Engineer: What surface does the binder cover? The target is a RICIN domain-containing protein from Kitasatospora, possibly a single domain of it: MKKKRIAQALVGLAAIPALLVSTGAGDAFASSPLITWKNVATERCLRHNIYTDTDQVSTGDCGTITTNNALWIDMQNTDGSWMELGYGISNGKPYNCLTSYTDNSVYIEGCSLDYNSYESWWENATQTGWKLQNVATHNILDSNSAGSVYAIGDNGGNYQRWT

The starting design is a 92-residue minibinder: NEELTEEGRERKKFNLKARGKVMRILRQFYDGEISAEEMQEALEDVLEEIEEAGISEADEAELIRLAQAFIQAPYDMEAFANFLHFVFQVLQ

Computed backbone of the complex, before any changes:
């Protein structure tokens, strides 16, 4: 038998109805994959709108656990950069990436199969919060008091800092 | 600086390929191109490759636990998030 422990542990699971799944087997790990990004200047959270099947990103109320619009799945690439997946399902798919492009837009798109630098962000700590820099464009995640989200050049301001 | 050695460079290439394989399997499942059983079989193969490339016993146990929860409930967002996040951590 060539299969390892992992492969053997998975055999036949897909045939079992989800209602029969035991939830008591989990060990806590040191950190949760779920994160919020609160803007330092506005104190509003980065929000996706994937529950309405739209690609819009804004800042707004940090919300409650029932809306999940301010929740992101924090995923690290092999080069040390990060993907931010909106927590939710859009068009039947749970893999929706925070993305920026050369027109300074910030939006959600289905995550690429392979590494995509437009879907990837450097997360660098500063004295006032985290700076999120798009790998492809080098622009910094930014917001304003109106709740708009975009990415522009580093200006050192608290509208470009997140906690 | 792990990129400065031949072993480090080969491991990064493996990690990128393995990440792509996981993402392709998930996309095929959610697009309706493969069944849940076919996704399970494909994940068995790629997760075995990840194990054989060298992971700690603790990471192996956690990967098994999270994969079991995800495969049984692939539309549960918590199970999805925990599984995919951990796979990406292992593939750093």
């Amino acid at each position: 038998m060539k299969k390892k422990r992992i492969a053997q542990a998975l055999v036949g699971l897909a045939a079992i109805p989800a209602l029969l799944v035991s939830t008591g087997a989990g060990d806590a790990f040191a950190s949760s994959p779920l994160i919020t990004w609160k803007n330092v200047a506005t104190e509003r959270c980065l929000r996706h709108n994937i529950y309405t099947d739209t690609d819009q990103v804004s800042t707004g109320d940090c919300g409650t656990i029932t809306t999940n619009n301010a929740l992101w799945i924090d995923m690290q690439n092999t080069d040390g950069s990060w993907m931010e997946l909106g927590y939710g399902i859009s068009n039947g798919k749970p893999y929706n990436c925070l993305t920026s492009y050369t027109d300074n837009s910030v939006y959600i798109e289905g995550c690429s199969l392979d590494y995509n630098s437009y879907e990837s962000w450097w997360e660098n700590a500063t004295q006032t919060g985290w700076k999120l820099q798009n790998v492809a464009t080098h622009n910094i995640l930014d917001s304003n008091s109106a709740g708009s989200v975009y990415a522009i050049g580093d200006n050192g301001g608290n509208y470009q800092r997140w906690t | 600086n792990e990129e400065l050695t031949e072993e480090g460079r080969e491991r990064k290439k493996f990690n990128l390929k393995a990440r792509g394989k996981v993402m392709r399997i998930l996309r095929q499942f959610y697009d309706g191109e493969i069944s849940a059983e076919e996704m399970q079989e494909a994940l068995e193969d790629v997760l075995e490759e990840i194990e054989e490339a060298g992971i700690s016993e603790a990471d192996e146990a956690e990967l098994i636990r999270l994969a079991q929860a995800f495969i049984q409930a692939p539309y549960d967002m918590e199970a999805f998030a925990n599984f995919l996040h951990f796979v990406f951590q292992v593939l750093q």

Analyst: It covers strands bearing the target's Ile73, Met75 and Leu85, and loops bearing Thr78, Lys93, Pro94, Tyr95 and Leu113. It also touches the target's N-terminal stretch. All structures and outcomes here are a model's predictions, plausible but never measured.

Engineer: What do Y75L and L91N do to the binder?

Analyst: Tyr75, in a loop, rests on the target's Ile89, while Leu91 in helix 4 grazes Thr78. The mutant ranks far lower than the start, with no reliable placement on the target. Losing the ring may matter, but either mutation could be responsible.

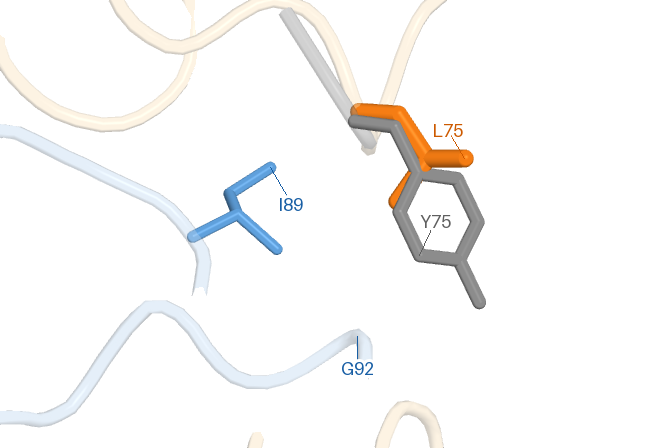
Y75L beside the target's Ile89 and Gly92, with the old side chain gray, the new one orange and target residues blue. Each close-up shows one of several predicted models, with close polar atoms joined by dashes; the text counts only contacts that most of the models share.

Engineer: What about R27N with A73I?

Analyst: Arg27 in helix 1 lies against the target's Tyr95 and Leu113 and hydrogen-bonds to the Cys111 backbone. Ala73, in a loop, brushes the target's Ala18. The modelled interface improves, making this the running best. Asn27 hydrogen-bonds to Lys93 and Tyr95 while still touching Leu113, and the binder's new Ile73 settles against Ala18. The binder's Arg19 also gains contact with the target's Gln76, Asn77 and Thr78. A shorter, neutral side chain may suit the neighbourhood of Lys93, though neither mutation can take sole credit.

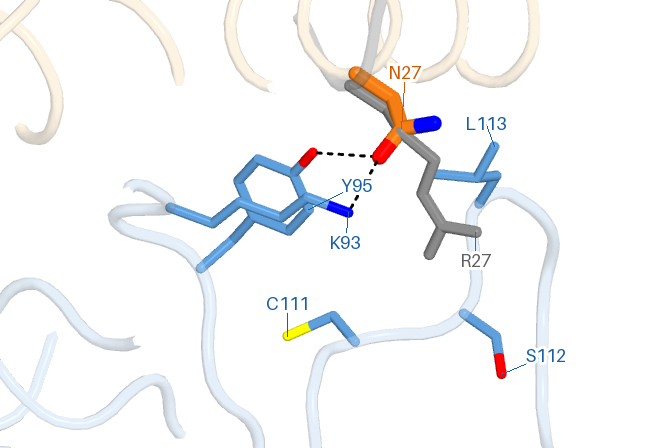
R27N among the target's Lys93, Tyr95, Cys111 and Leu113.

Engineer: And adding I64N and A69L?

Analyst: Both are in helix 3, where Ile64 touches the target's Ile6 and Ala69 skims Ser22. This mutant ranks higher and becomes the running best, carrying both earlier mutations along. Neither new residue keeps steady contact with the target. The pose shifts, the binder's Tyr75 regains the target's Ile89, and its Gln40 lets go of the target's Leu10, Val11 and Leu13. Relying less on that N-terminal stretch may help, but the contacts don't establish why.

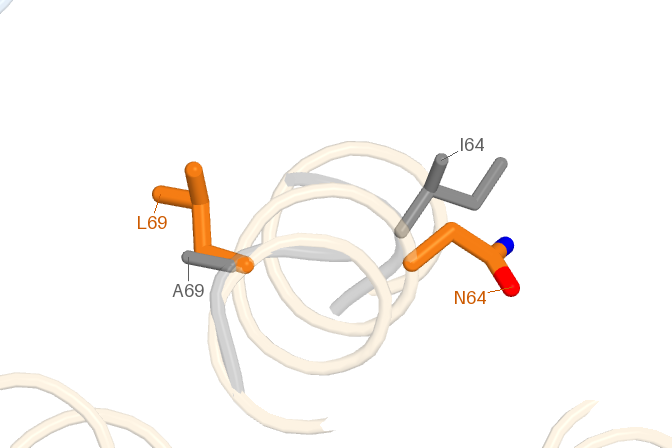
I64N and A69L, with the old binder laid onto the new pose and no target residue close enough to draw.

Engineer: How does N27E with F88W compare?

Analyst: Asn27 hydrogen-bonds to the target's Lys93 and Tyr95 and touches Leu113, and Phe88 in helix 4 sits on Met75. Predicted binding is essentially unchanged, so the running best stays. Glu27 forms a salt bridge with Lys93 and keeps its other partners, and Trp88 reaches Met83 too, while the binder's Arg24 loses Leu113. Both mutations seem tolerated, at least together.

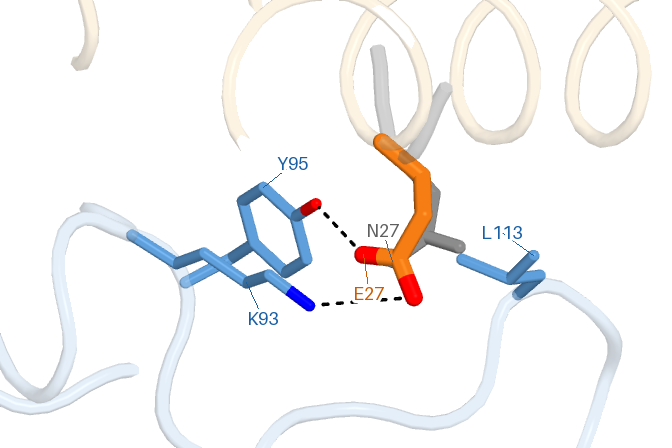
N27E with the target's Lys93, Tyr95 and Leu113.

Engineer: What happens with N15M and Y30A?

Analyst: In helix 1, Asn15 only grazes the target's Thr78, whereas Tyr30 lies against Pro94 and Tyr95. The modelled interface deteriorates sharply, and no dependable pose emerges. Aromatic rings stack well on proline, so shrinking Tyr30 to alanine is the likelier cause.

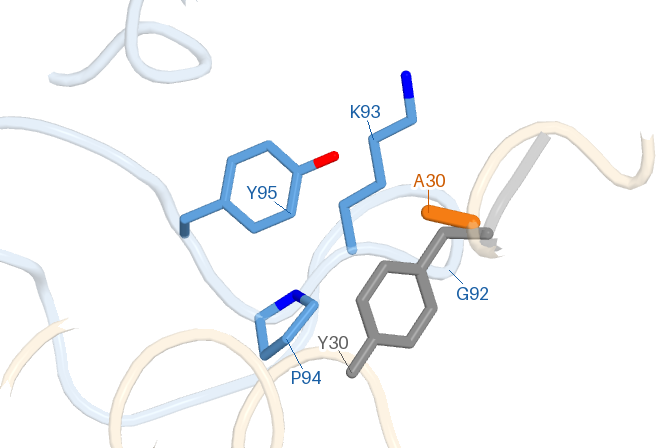
Y30A, laid onto the earlier pose, near the target's Lys93, Pro94 and Tyr95.

Engineer: Suppose N27E is paired with F80L.

Analyst: Asn27 has its hydrogen bonds to the target's Lys93 and Tyr95, and Phe80 in helix 4 nestles among the target's Ile73, Pro94 and Tyr95. The mutant ranks far worse, with its position uncertain. Since Glu27 is tolerated alongside Trp88, suspicion falls on Leu80, which probably cannot fill the space of a flat ring.

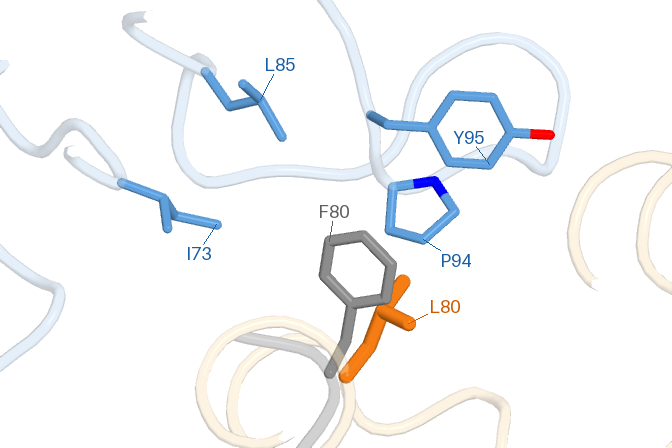
F80L, laid onto the earlier pose, among the target's Ile73, Leu85, Pro94 and Tyr95.

Engineer: What of M77F with F88W?

Analyst: Met77 in helix 4 fits against the target's Tyr87, Gly88, Ile89 and Pro94, and Phe88 covers Met75. This mutant is predicted to bind much more weakly. Phe77 keeps Tyr87 and Pro94 but trades Gly88 and Ile89 for neighbours including the target's Leu34, Leu71 and Ile73. Trp88 stays on Met75 and hydrogen-bonds to the Gln76 backbone. The binder's Arg24 loses its salt bridge to Asp114, Asn27 its bond to Lys93, and Tyr75 its hold on Ile89. With Trp88 tolerated earlier, the rigid Phe77 probably unsettles the fit.

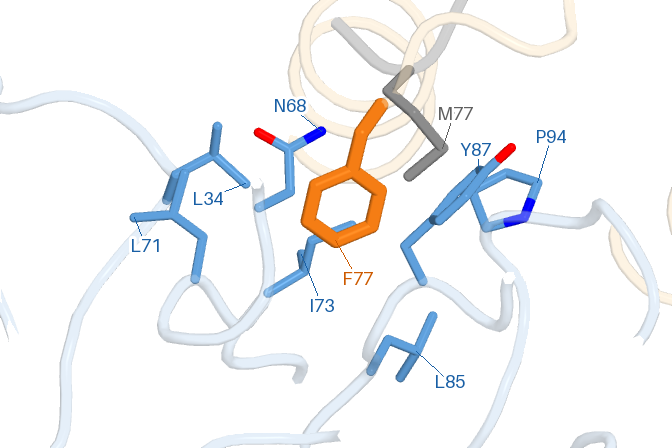
M77F near the target's Leu34, Leu71, Ile73, Tyr87 and Pro94.

Engineer: And Y75W with F88L?

Analyst: Tyr75 leans on the target's Ile89, and Phe88 on its Met75. Predicted binding is greatly reduced, and the model cannot place the binder with confidence. Tryptophan may crowd the loop, or leucine may cover the methionine poorly.

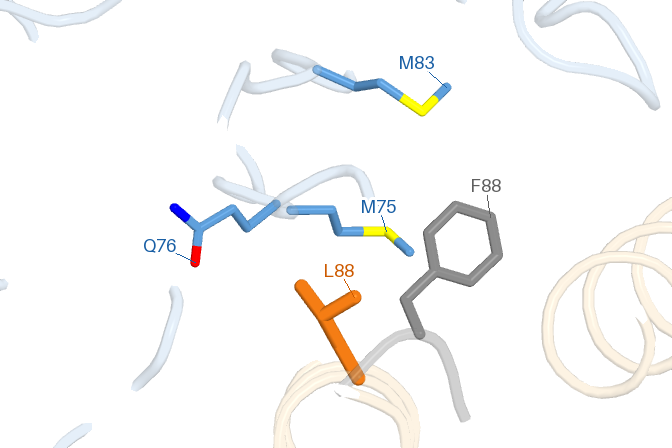
F88L beside the target's Met75, Gln76 and Met83.

Engineer: How do D31L and L91F fare?

Analyst: Asp31 in helix 1 forms a salt bridge with the target's Lys93, and Leu91 hardly reaches Thr78. The mutant ranks far lower and has no settled pose. Leucine cannot pair with lysine's charge, a plausible cost, though the bulkier Phe91 may contribute.

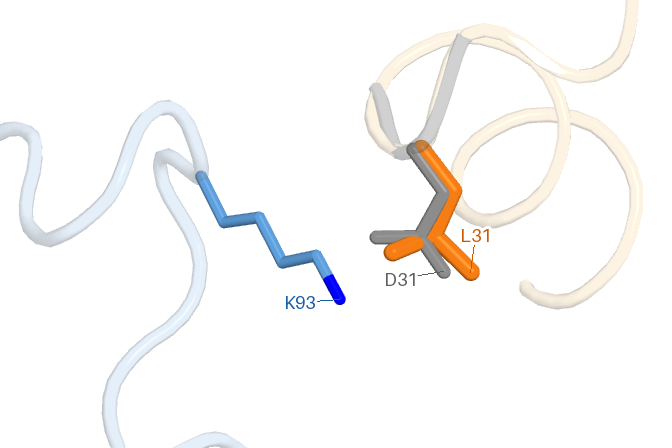
D31L, laid onto the earlier pose, beside the target's Lys93.

Engineer: What comes of R19L with Q89T?

Analyst: Arg19 in helix 1 lies along the target's Asn77 and Thr78, while Gln89 in helix 4 brushes Ser31. The modelled interface deteriorates badly, leaving the placement unclear. Leucine may suit that polar patch less than arginine, and threonine, branched near the backbone, can destabilize a helix.

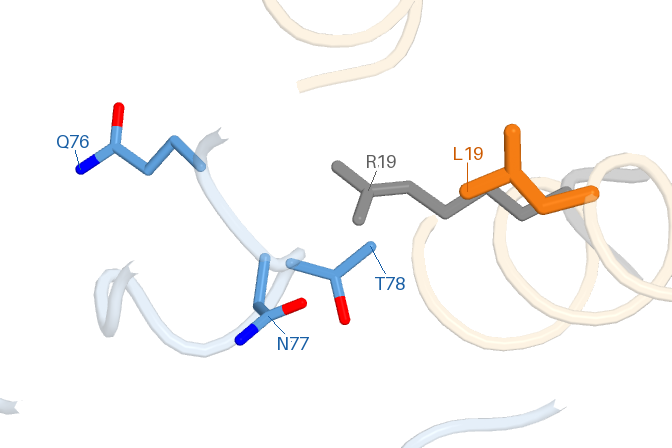
R19L, laid onto the earlier pose, by the target's Gln76, Asn77 and Thr78.

Engineer: And R19F with F80I?

Analyst: Arg19 meets the target's Asn77 and Thr78, and Phe80 its Ile73, Pro94 and Tyr95. This pair ranks much worse, with no trustworthy pose. Isoleucine, like leucine, may be a poor substitute for the ring, but the loss of Arg19 confounds the reading.

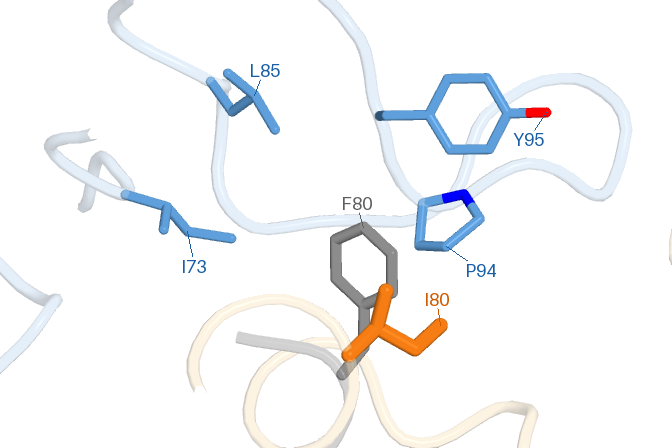
F80I, laid onto the earlier pose, among the target's Ile73, Leu85, Pro94 and Tyr95.

Engineer: What if F80L comes with F88W?

Analyst: Phe80 sits against the target's Ile73, Pro94 and Tyr95, and Phe88 against Met75. The mutant is predicted to bind far more weakly, and its pose is unresolved. N27E and F88W are tolerated together, yet each fares badly with F80L, which strongly suggests that Phe80 matters.

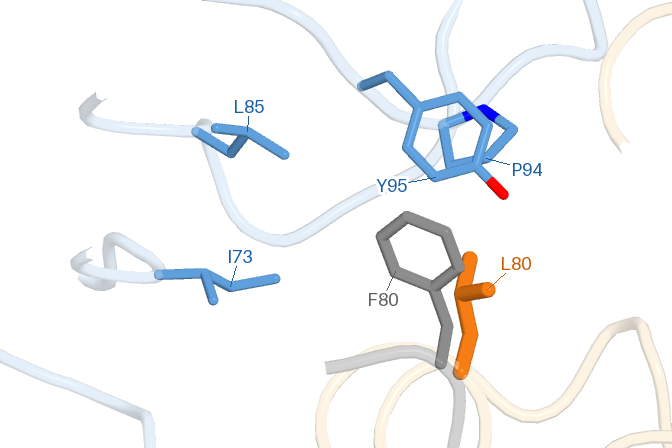
F80L with the target's Ile73, Leu85, Pro94 and Tyr95.

Engineer: What do R19H and N82Y do?

Analyst: Arg19 runs beside the target's Asn77 and Thr78, and Asn82 in helix 4 lightly touches Gln8 and Pro33. Predicted binding is sharply reduced, without a clear placement. Histidine may lack arginine's reach, or tyrosine may be too large for its spot.

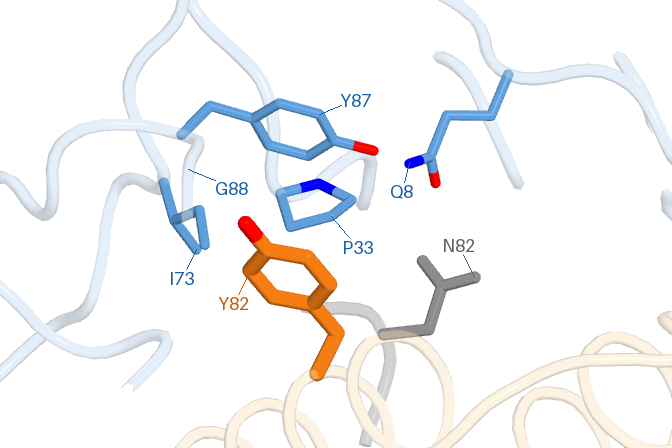
N82Y, laid onto the earlier pose, near the target's Gln8, Pro33 and Tyr87.

Engineer: How about E78D with F88L?

Analyst: Glu78 in helix 4 touches the target's Gln8 and makes a backbone hydrogen bond to Tyr87, while Phe88 rests on Met75. The mutant ranks far lower, and no firm pose appears. Aspartate keeps the charge but is shorter and less suited to helices. Leu88 also recurs in a poor mutant, so either could be the cause.

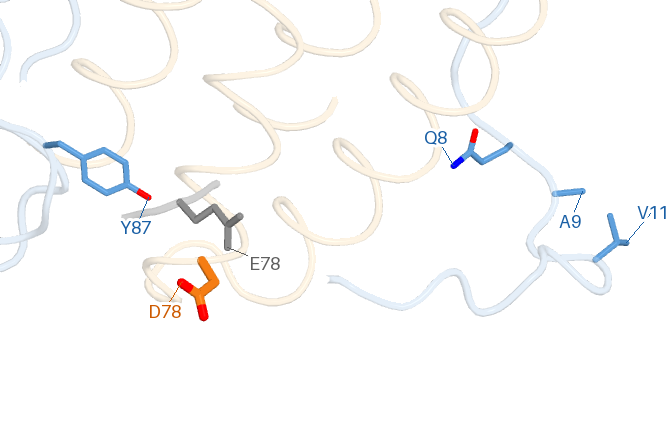
E78D near the target's Gln8, Ala9, Val11 and Tyr87.

Engineer: And L16Q with D31W?

Analyst: Leu16 in helix 1 contacts the target's Thr78, and Asp31 pairs with Lys93. The modelled interface deteriorates markedly. Gln16 adds a hydrogen bond to Thr78, and Trp31 lies against Lys93 with no salt bridge. The binder's Leu26 gains Tyr95, but Arg24 loses its bridge to Asp114, Asn27 its bond to Lys93, and Gln92 its snug fit against Gln76. As with D31L, removing the negative charge may be costly, though it again has a companion mutation.

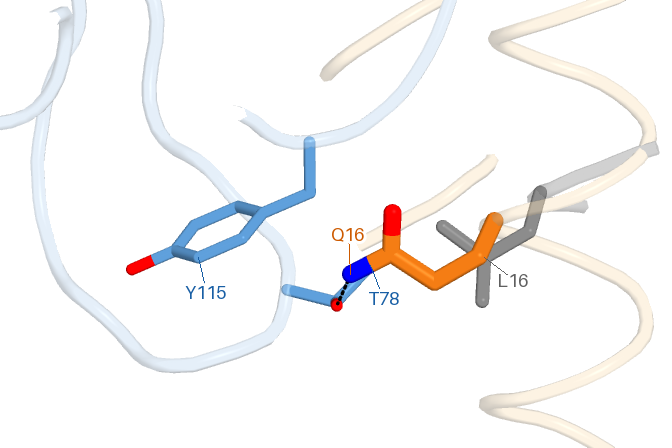
L16Q beside the target's Thr78 and Tyr115.

Engineer: What is the effect of A81W and Q92N?

Analyst: Ala81 in helix 4 sits against the target's Ile73, and the terminal Gln92 touches and hydrogen-bonds to Gln76. This mutant ranks far worse and cannot be placed reliably. Tryptophan probably overfills the alanine's space, and asparagine may fall short of Gln76.

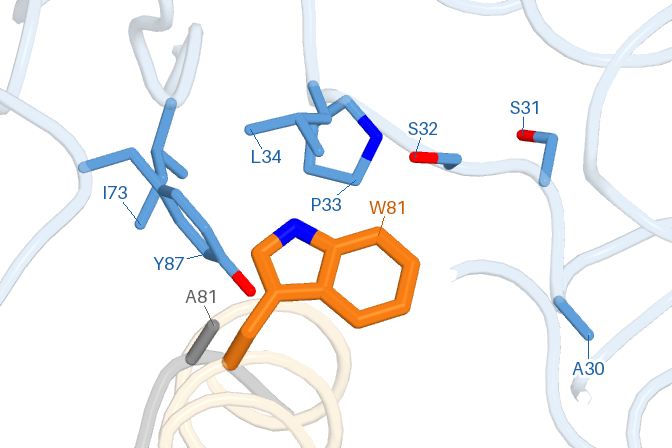
A81W among the target's Pro33, Leu34, Ile73 and Tyr87.

Engineer: And M23W with F80L?

Analyst: Met23 in helix 1 contacts the target's Tyr95 and Leu113, and Phe80 its Ile73, Pro94 and Tyr95. Predicted binding is much reduced, with the pose in doubt. F80L could explain that by itself, so little is learned about Trp23.

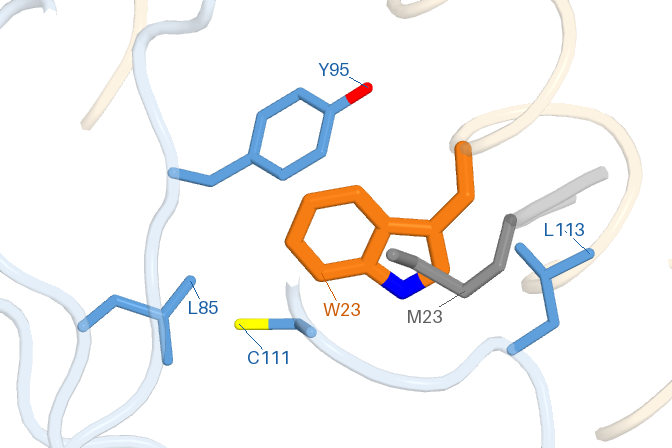
M23W near the target's Leu85, Tyr95, Cys111 and Leu113.

Engineer: Which design is best overall?

Analyst: The one carrying R27N, A73I, I64N and A69L, which ranks far higher than the start and has a confidently predicted interface: NEELTEEGRERKKFNLKARGKVMRILNQFYDGEISAEEMQEALEDVLEEIEEAGISEADEAELNRLAQLFIQIPYDMEAFANFLHFVFQVLQ

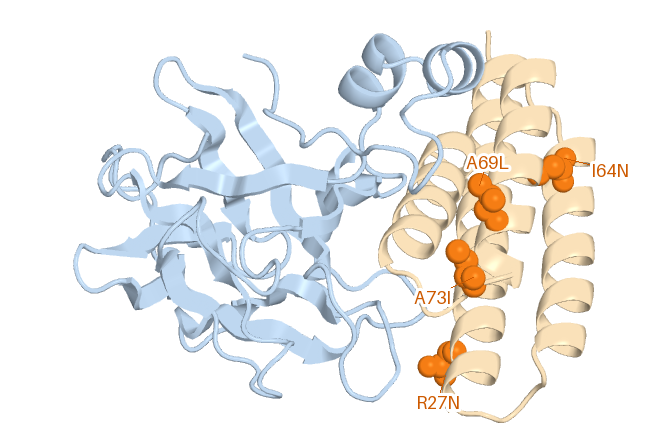
The final complex, with the target pale blue, the binder pale orange and side chains differing from the start as orange spheres.

Engineer: So what does this target want from a binder?

Analyst: The predictions favor an interface carried by helices 1 and 4, although paired mutations leave individual roles inferred. The best-supported need is the binder's aromatic Phe80 against the target's Ile73, Pro94 and Tyr95. Around it, they favor the binder's Tyr30 on Pro94, flexible Met77 by Tyr87, Tyr75 on Ile89, a small residue at 81, and phenylalanine or tryptophan at 88 over Met75.

Among polar positions, they favor asparagine or glutamate at 27 and aspartate at 31 facing the target's Lys93, and arginine at 19 along Asn77 and Thr78. The binder's Arg24 pairs with Asp114, His85 bonds to the Asp74 backbone and Gln92 to Gln76, while helices 2 and 3 need no steady contact.

The predictions argue against shrinking the contacting rings, adding bulk at 77 or 81, and replacing Arg19 or Asp31 with hydrophobic residues.